Antibody Fv design against the thiol:disulfide interchange protein DsbD

The site on DsbD poses a mixed chemical problem. An exposed tryptophan sits beside a cysteine in a loop, offering a broad aromatic surface. Next to it runs a helix carrying lysine and glutamate, while neighboring loops present an aspartate, an asparagine and free backbone groups. A binder must cover the greasy ring and still satisfy the polar groups around it. The structures and the rankings below all come from computation; no experiment supports them.

Target, DsbD from Gammaproteobacteria (possibly one domain): MIGDIWGLRLWSALGVAFFGWAFITSLQAKRGWMRVVQIILLAAALVSVRPLQDWAFGATHTAQTQTHLNFTQIKTVDELNQALVEAKGKSVMLDLYADWCVACKEFEKYTFSDPQVQKALADTVLLQANVTANDAQDVALLKHLNVLGLPTILFFDGQGQEHPQARVTGFMDAETFSAHLRDRQP

Starting antibody Fv, VH and VL: VH: DVQLVESGGGLVQPGGSRKLSCAASGFVFELVGMHWVRQAPEKGLEWVAYISFDGSEKYYADTVKGRFTISRDNPKNTLFLQMTSLRSEDTAMYYCARGPPALFEGPILMYVWGAGTTVTVSS VL: DIQLTQSPASLAVSLGQRVTISCRASESLILNGRNLLQWYQQKPGQPPKLLIYAASYRMSGVPARFSGSGSGTDFSLNIHPVEEDDIAMYFCQQDYTDILTFGGGTKLEIK

Predicted starting complex, target first:
Amino acid sequence: MIGDIWGLRLWSALGVAFFGWAFITSLQAKRGWMRVVQIILLAAALVSVRPLQDWAFGATHTAQTQTHLNFTQIKTVDELNQALVEAKGKSVMLDLYADWCVACKEFEKYTFSDPQVQKALADTVLLQANVTANDAQDVALLKHLNVLGLPTILFFDGQGQEHPQARVTGFMDAETFSAHLRDRQP
Amino acid sequence: DVQLVESGGGLVQPGGSRKLSCAASGFVFELVGMHWVRQAPEKGLEWVAYISFDGSEKYYADTVKGRFTISRDNPKNTLFLQMTSLRSEDTAMYYCARGPPALFEGPILMYVWGAGTTVTVSS
Amino acid sequence: DIQLTQSPASLAVSLGQRVTISCRASESLILNGRNLLQWYQQKPGQPPKLLIYAASYRMSGVPARFSGSGSGTDFSLNIHPVEEDDIAMYFCQQDYTDILTFGGGTKLEIK
């Protein structure tokens, strides 16, 4: 109970730090032009991510031969452990996915569809767990893996040992993800 | 099976009270936020209320604020809507709906819905 | 509260045609680079069904003939080709604020 809540406390602390910083700035600027500058900086930060995401989201309708990675579906901790045993000698990638996860959809659309990523994963056993239902088995798997959010991608070596430093949390584009795959150790 | 089943609807007088229930099954109820949405006859959808997974946050549409109370009983996997000071414009089909688990950052979606229960406010 | 204005209020098209349903928000729905706008389908006598979230992402099992587009304040749901099964009401919905709102709805009929 207490141990599981530390991840939530870290995310809350980051949120409080950000809003605290913005709040202190707001209190200091009763009549100052400094409030205008801070609003502009906040707006600029929000807008600066937008063109990249809009451009990336808008690019998918042209001239695309869809090649798909084939993931083996698992549901339970026992199924994961068996899949790791059966993959002996090969690297394993486990993709945690849900239908409501925007960044998971972005991986499918922009990263897993890329030929260089697919080539880099050609000798890797691909597993996926769909946790959309949030049933007891999904919750048990996420707790077993100590997963605190989606997307999360885990990597296991040929002996079935996870390399936690290689986990991917959050979206990566194809170029970044390809570089990440080269840097992980088989 | 993920399932939501509403109950407690029926005919009620203006100014009266009614408590709706939503029984949840097939998922870990205490990890997700819940919604009530209503639809008046031959009208569009109106979001009514939200309650966070642990009940610590509650939000209401202005049209019901002060009259309706959303609550939950996590051990019993049940969501509630206590309605008071009912008006004829509260006549509607009432749906409960769920979204993603609260731990995961993301949009507030309503992707599992019940079949609804009808409340009719008439003298 | 954020107002969502849908147009048209109703339309009738022939099978196989393209339908475009518009949703305009009273203020920008962009937060952290995401458009916080959903599309729902409601067939007669059924509860609503989520089709598209974050302006353009389809839920699993939603046919590819449904697509969402737009950004900021202007959004569209496209259906092409229209099939008989698509007879329904369509609603947009925003989650930019903690007070959720729906558009007024668009009724799609087949000629």

Binder residues carry the prefix H: or L:, and target residues carry none. Numbering runs sequentially along each chain, not by an antibody scheme. In the starting model, CDR-H3 surrounded Trp100 with H:Pro100, H:Pro101, H:Phe104, H:Leu109 and H:Tyr111. The light chain covered Asp99 and the helix at Val102, Lys105 and Glu106, mainly through L:Tyr53 and L:Tyr57. H:Val28 and H:Leu31 in CDR-H1 lay against the Asn134 to Val139 stretch.

The variant H:V28A/L:Y53R scored far below the parent sequence. H:Val28 had touched Asp135 and Val139 and paired backbone to backbone with Asn134; L:Tyr53, a framework residue beside CDR-L2, had spread over Asp99 to Lys105 and hydrogen-bonded to the backbone of Asp99 and Cys101. The new model gave no reliable placement. Arginine has no aromatic ring to replace tyrosine's, which may have mattered.

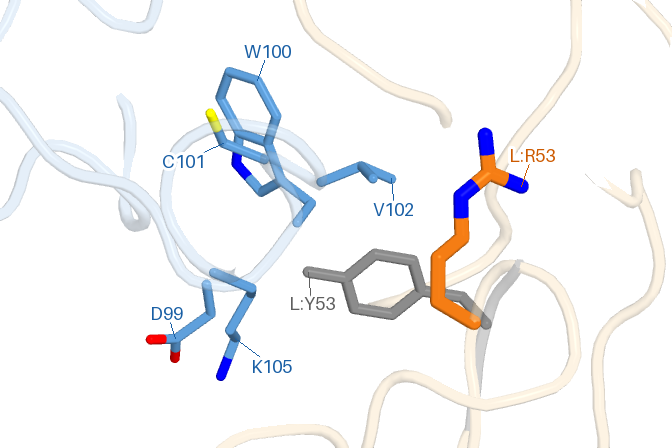
L:Y53R, with the old side chain gray, the new one orange and target residues including Asp99, Trp100 and Lys105 blue, the variant laid onto the parent pose. Each close-up shows one of several predicted models, with close polar atoms joined by dashes; the discussion ignores those that don't recur across predictions.

Next came H:L109Y/H:Y111V/L:G33Y/L:Y53W, computed to be strongly unfavorable against the parent. H:Tyr111 had packed on Trp100 and Thr132 and hydrogen-bonded to both, and H:Leu109 had also touched Trp100. L:Gly33 had no steady contact. Binding could not be modelled with confidence, so the contacts cannot divide the blame. Valine at H:111 gives up an aromatic ring beside Trp100, a likely cost.

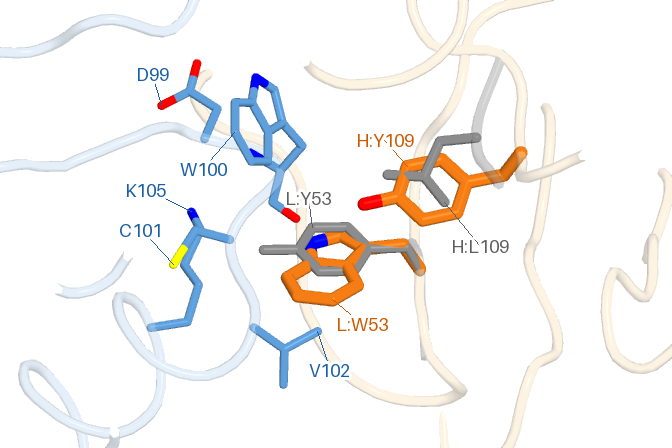
L:Y53W and H:L109Y near Asp99, Trp100 and Lys105, laid onto the parent pose.

With H:G26Y/L:I30Q/L:N32V/L:Y53W, the score again fell far below the parent. H:Gly26 had only grazed Ala133 and Asp135, and L:Ile30 and L:Asn32 had no steady partner. L:Tyr53 was the one major contact altered, but the pose was too uncertain to show what replaced it. Tryptophan is larger than tyrosine and lacks its hydroxyl, a plausible handicap here.

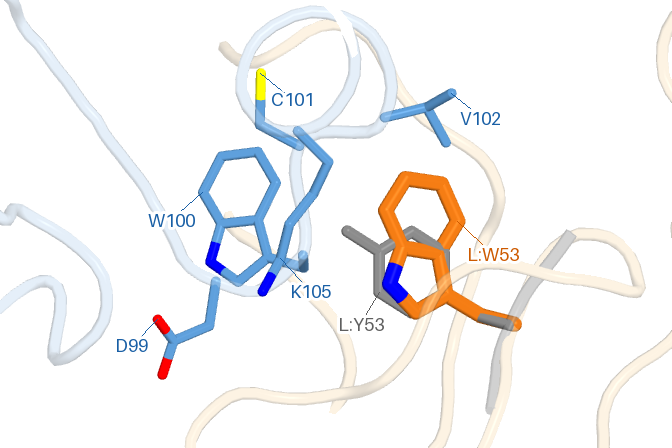
L:Y53W beside Asp99, Trp100, Cys101, Val102 and Lys105, laid onto the parent pose.

H:V28T/L:R34D/L:N35M/L:Y57W was also computed to be far less favorable than the parent sequence. L:Arg34 in CDR-L1 had packed on Val102, and L:Tyr57 in CDR-L2 had covered Val102, Lys105 and Glu106 while hydrogen-bonding to Glu106. L:Asn35 had no steady contact. No dependable arrangement emerged; the extra bulk of tryptophan at L:57 may have been hard to fit against the helix.

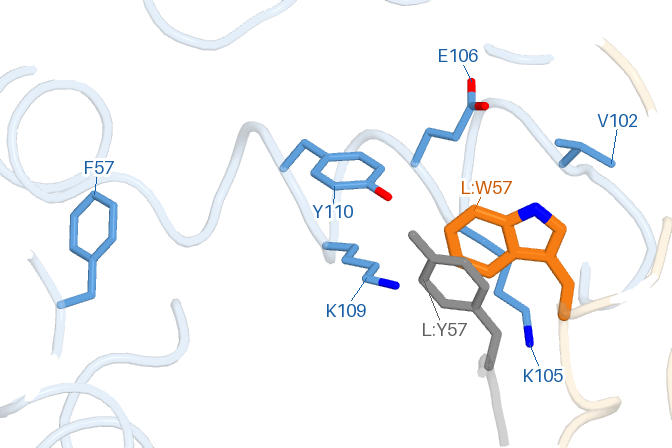
L:Y57W near Val102, Lys105 and Glu106.

The variant H:G26D/H:L109M/L:A54V/L:Y57I scored level with the parent, which was kept. L:Ile57 still packed on Val102 and Lys105 but lost its contacts with Glu106. L:Val54 now packed on Val102, where alanine had only brushed it, and H:Met109 stayed on Trp100. The pose shifted, costing L:Tyr53 several contacts while L:Ser60 gained a hydrogen bond to Tyr97. The added greasy contact may have offset the polar loss.

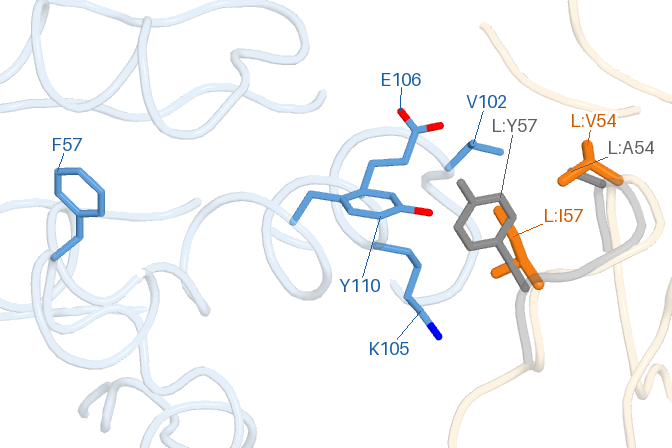
L:Y57I and L:A54V near Val102, Lys105 and Glu106.

H:G106A/H:Y111F scored above the parent sequence and replaced it, so both mutations were carried forward. In CDR-H3, H:Ala106 gained packing on Trp100, which glycine had not provided. H:Phe111 kept tyrosine's packing on Trp100 and Thr132 but lost its hydrogen bonds, and H:Leu109 eased off Trp100. Apparently the ring at H:111 could serve without its hydroxyl, though the two mutations were not separated.

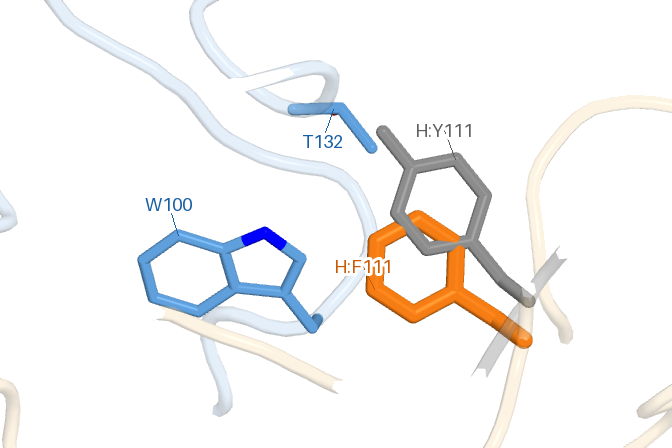
H:Y111F beside Trp100 and Thr132.

Against this new parent, H:G26R/H:P100I/H:L103F/L:S60I scored far below. H:Ile100 remained on Trp100, and H:Phe103 gained Leu148. L:Ser60 in CDR-L2 had hydrogen-bonded to Asp99; isoleucine could only pack there, because its side chain is nonpolar. H:Arg26 still made only glancing contact. The shifted pose also lost H:Val2 on Ala133 and H:Phe111 on Thr132, so no single mutation can be held responsible.

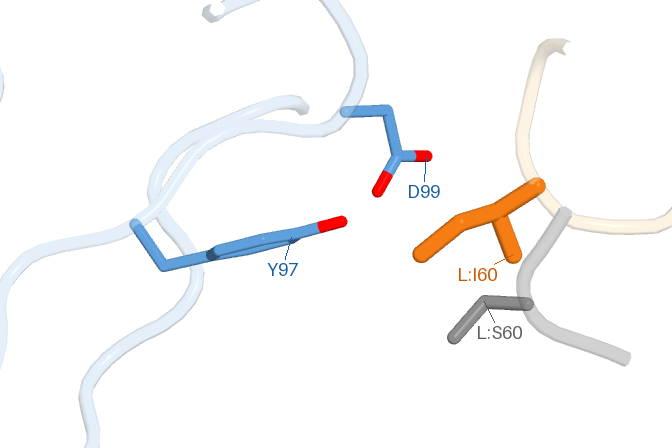
L:S60I near Tyr97 and Asp99.

H:F27Q/L:M59Q was computed to be far less favorable than the parent. H:Phe27 in CDR-H1 had lightly touched Ala133, Asn134 and Asp135, while L:Met59 in CDR-L2 had packed on Asp99. Neither glutamine could be placed reliably. Both mutations swapped a greasy side chain for a polar one, which may have weakened the hydrophobic cover.

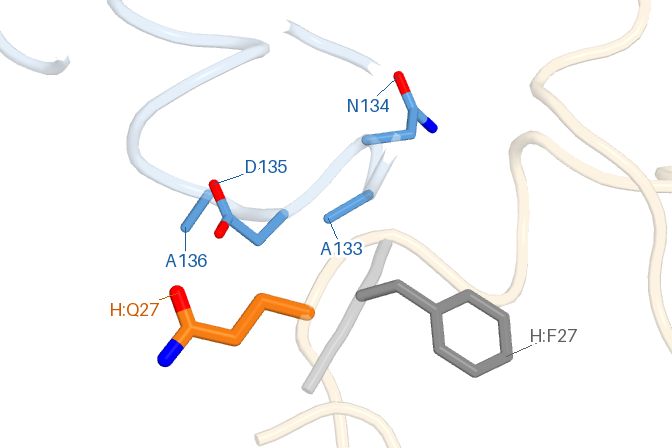
H:F27Q near Ala133, Asn134, Asp135 and Ala136, laid onto the parent pose.

For H:F53L/H:D54R/L:R34T/L:Y53W, the result was again far below the parent. H:Phe53 and H:Asp54 in CDR-H2 had no steady contact. L:Arg34 had packed on Val102 and formed a salt bridge with Glu106, which uncharged threonine cannot do. L:Tyr53 was also replaced, and with no trustworthy pose the two light-chain losses cannot be weighed separately.

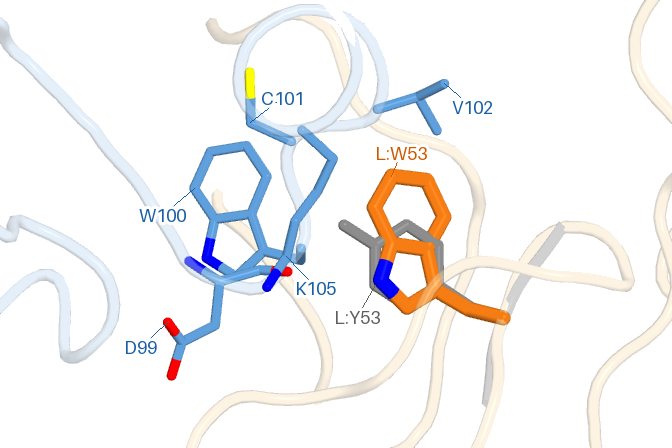
L:Y53W beside Asp99, Trp100, Cys101, Val102 and Lys105, laid onto the parent pose.

H:L109M/L:N32F scored about the same as the parent sequence, which stayed in place. H:Met109 packed on Trp100 more firmly than leucine had, whereas position L:32 had no steady contact before or after. Methionine and leucine are both greasy and similar in size, which fits the small effect.

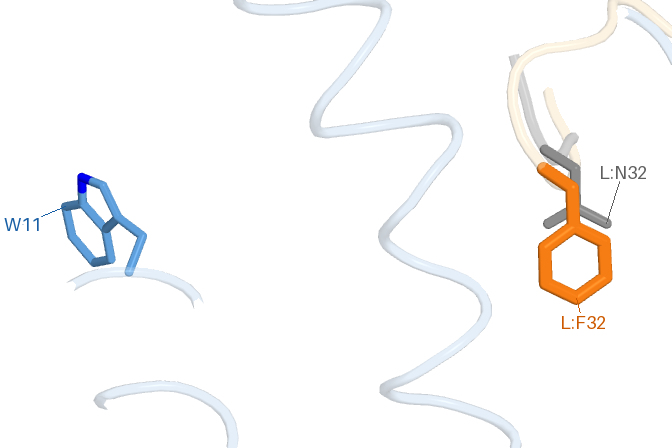
L:N32F with target residue Trp11.

The variant H:L31V/L:Y53E scored below the parent, though not by the widest margin. L:Glu53 gained a salt bridge with Lys105 and kept Trp100 and Val102, but lost tyrosine's contacts with Asp99 and Cys101. H:Val31 gave up Val139 and merely grazed Asn134. Like charges on glutamate and Asp99 may have worked against the new salt bridge. The shifted pose also lost the Trp100 contact of H:Ala106.

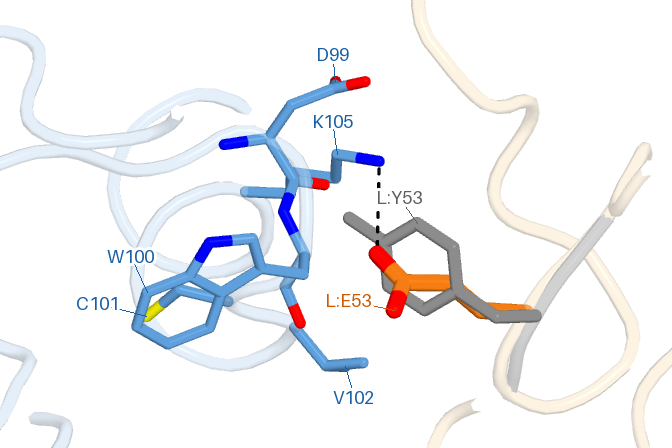
L:Y53E near Asp99, Trp100 and Lys105, with the old binder laid onto the new pose.

H:L31M/H:F53M/H:P100V/L:S60R came out far below the parent. H:Met31 lost Val139, while H:Val100 kept its contact with Trp100 and H:Met53 touched nothing steadily. L:Arg60 packed on Asp99 in place of serine's hydrogen bond. Arginine is much larger than serine, so crowding is possible, but the mixture isolates no cause.

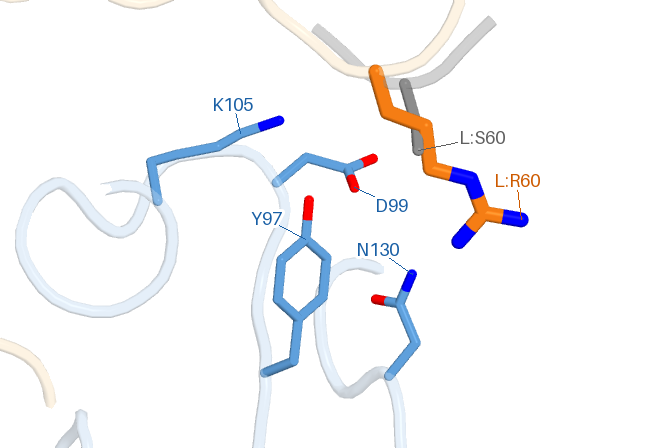
L:S60R near Tyr97, Asp99, Lys105 and Asn130.

H:P100Y/L:R58D was likewise computed to be far less favorable. Yet H:Tyr100 still packed on Trp100, and L:Asp58 retained the backbone hydrogen bond to Lys105 that L:Arg58 had made. H:Arg98 even gained a hydrogen bond to the backbone of Thr132. The contacts do not explain the drop.

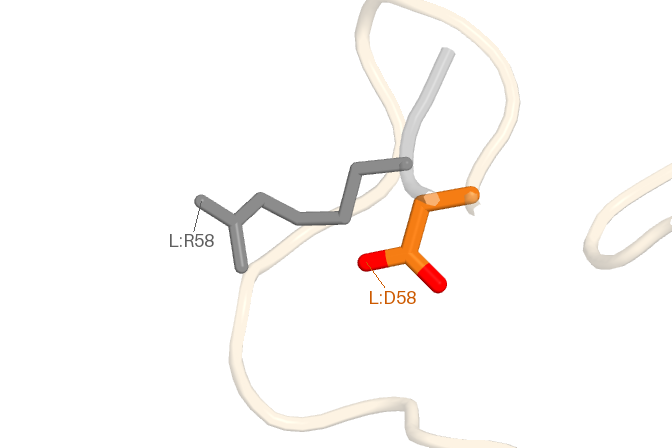
L:R58D, with no target residue close enough to be drawn.

The next variant, H:G26A/H:L31P/H:P101A/H:F104Q, scored far below the parent sequence. H:Phe104 had packed on Trp100, Gly149 and Leu150, H:Pro101 on Trp100 and Asn134, and H:Leu31 on Val139. No confident model showed their replacements. Glutamine offers a polar side chain where an aromatic one had met a largely greasy surface, a probable disadvantage.

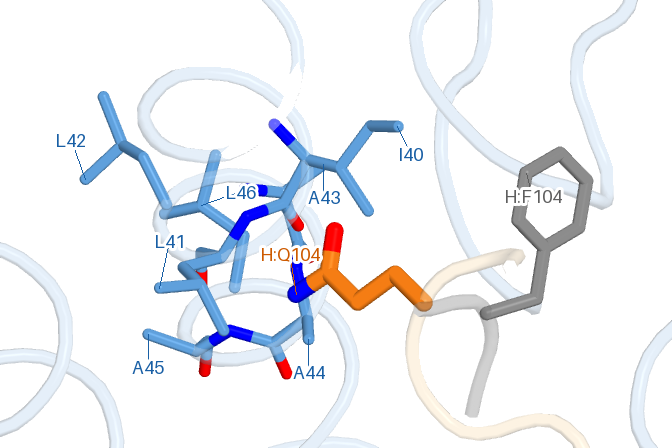
H:F104Q near target residues Ile40 to Leu46, laid onto the parent pose.

H:L31D/H:A106E/L:R34Y/L:M59F scored above the parent, and all four mutations were carried forward. H:Asp31 exchanged packing on Val139 for a hydrogen bond to Asn134. H:Glu106 kept Trp100, added Cys101 and hydrogen-bonded to the backbone of Val102. L:Tyr34 still packed on Val102 without arginine's salt bridge to Glu106, and L:Phe59 reached Trp100 as well as Asp99. More aromatic and polar contact may have helped, but the gain belongs to the set.

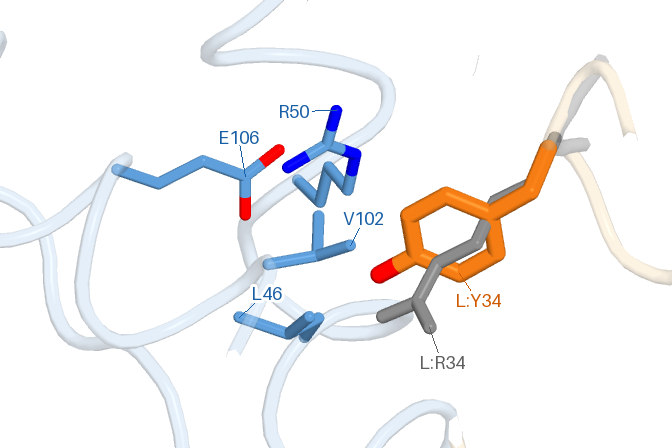
L:R34Y near Val102 and Glu106, with the old binder laid onto the new pose.

Measured against that parent, H:E105N/L:F59N scored far below. H:Glu105 had packed on Val36 and L:Phe59 on Asp99 and Trp100; neither asparagine had a dependable placement. Replacing phenylalanine with a small polar residue probably sacrificed aromatic cover, although the H:105 mutation may have contributed.

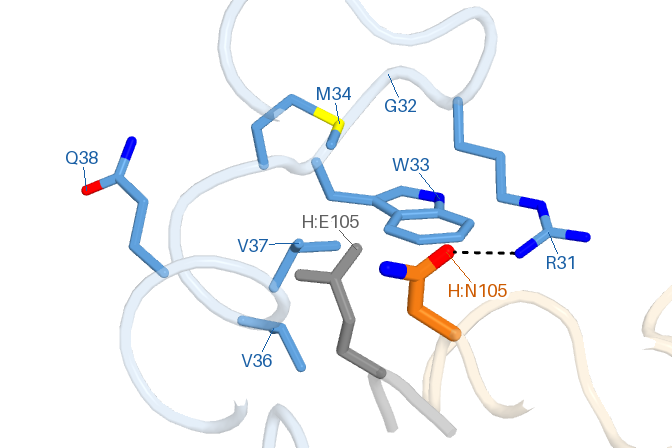
H:E105N near Arg31, Val36 and Val37.

H:E106Q/L:N32D/L:D95S/L:D98N matched the parent sequence in score and was not adopted. H:Gln106 held Trp100 but lost Cys101 and the hydrogen bond to the backbone of Val102. L:Asp32 grazed Trp11 and Ala13, L:Ser95 remained without a steady contact, and L:Asn98 lost a faint touch on Arg31. Glutamine is close in size to glutamate, which may be why the packing on Trp100 survived.

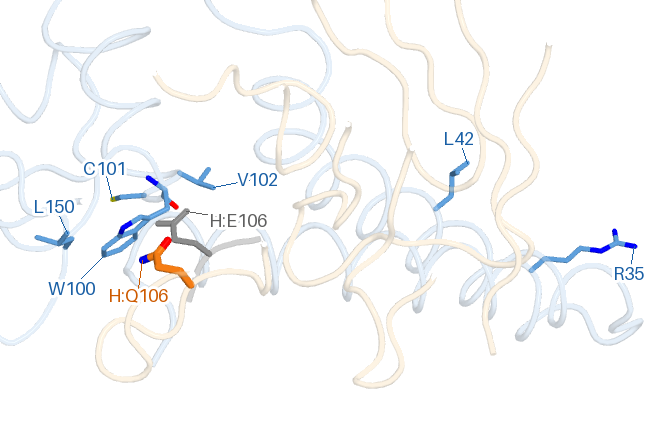
H:E106Q near Trp100, Cys101 and Val102.

The best design overall was therefore the parent carrying H:L31D, H:G106E, H:Y111F, L:R34Y and L:M59F, computed to be far more favorable than the start.

Final design, VH and VL: VH: DVQLVESGGGLVQPGGSRKLSCAASGFVFEDVGMHWVRQAPEKGLEWVAYISFDGSEKYYADTVKGRFTISRDNPKNTLFLQMTSLRSEDTAMYYCARGPPALFEEPILMFVWGAGTTVTVSS VL: DIQLTQSPASLAVSLGQRVTISCRASESLILNGYNLLQWYQQKPGQPPKLLIYAASYRFSGVPARFSGSGSGTDFSLNIHPVEEDDIAMYFCQQDYTDILTFGGGTKLEIK

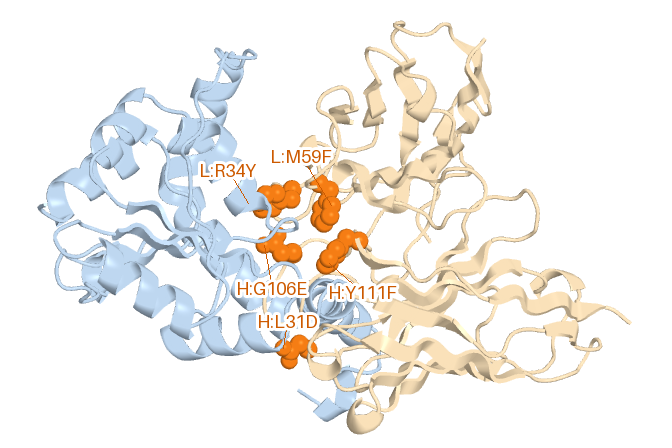
The whole final complex, with DsbD pale blue, the binder pale orange and the side chains that differ from the start shown as orange spheres.

The predictions favor a binder that surrounds Trp100 with greasy and aromatic side chains. At H:111, phenylalanine served well, while valine appeared only in a failed combination. H:Phe104 is best kept aromatic, and H:Pro100 best left alone: isoleucine, valine and tyrosine all kept the Trp100 contact, yet every variant containing them fell far behind. H:106 should carry a side chain that reaches Trp100; alanine and glutamate came with gains, and glutamine held level. H:109 accepts leucine or methionine.

On the light chain, L:Tyr53 looks hardest to replace, since arginine, tryptophan and glutamate all accompanied losses. L:59 favors methionine or, better supported, phenylalanine over glutamine or asparagine. L:Ser60 suits a small polar role beside Asp99, and isoleucine or arginine there is best avoided. L:34 can be tyrosine, and L:57 tolerates isoleucine but is doubtful with tryptophan. In CDR-H1, aspartate at H:31 suits Asn134 better than the valine, methionine or proline tried, and H:Val28 is safest unchanged. Most of these mutations were tested in company, so each preference is a lead for single-mutation tests, not a settled rule.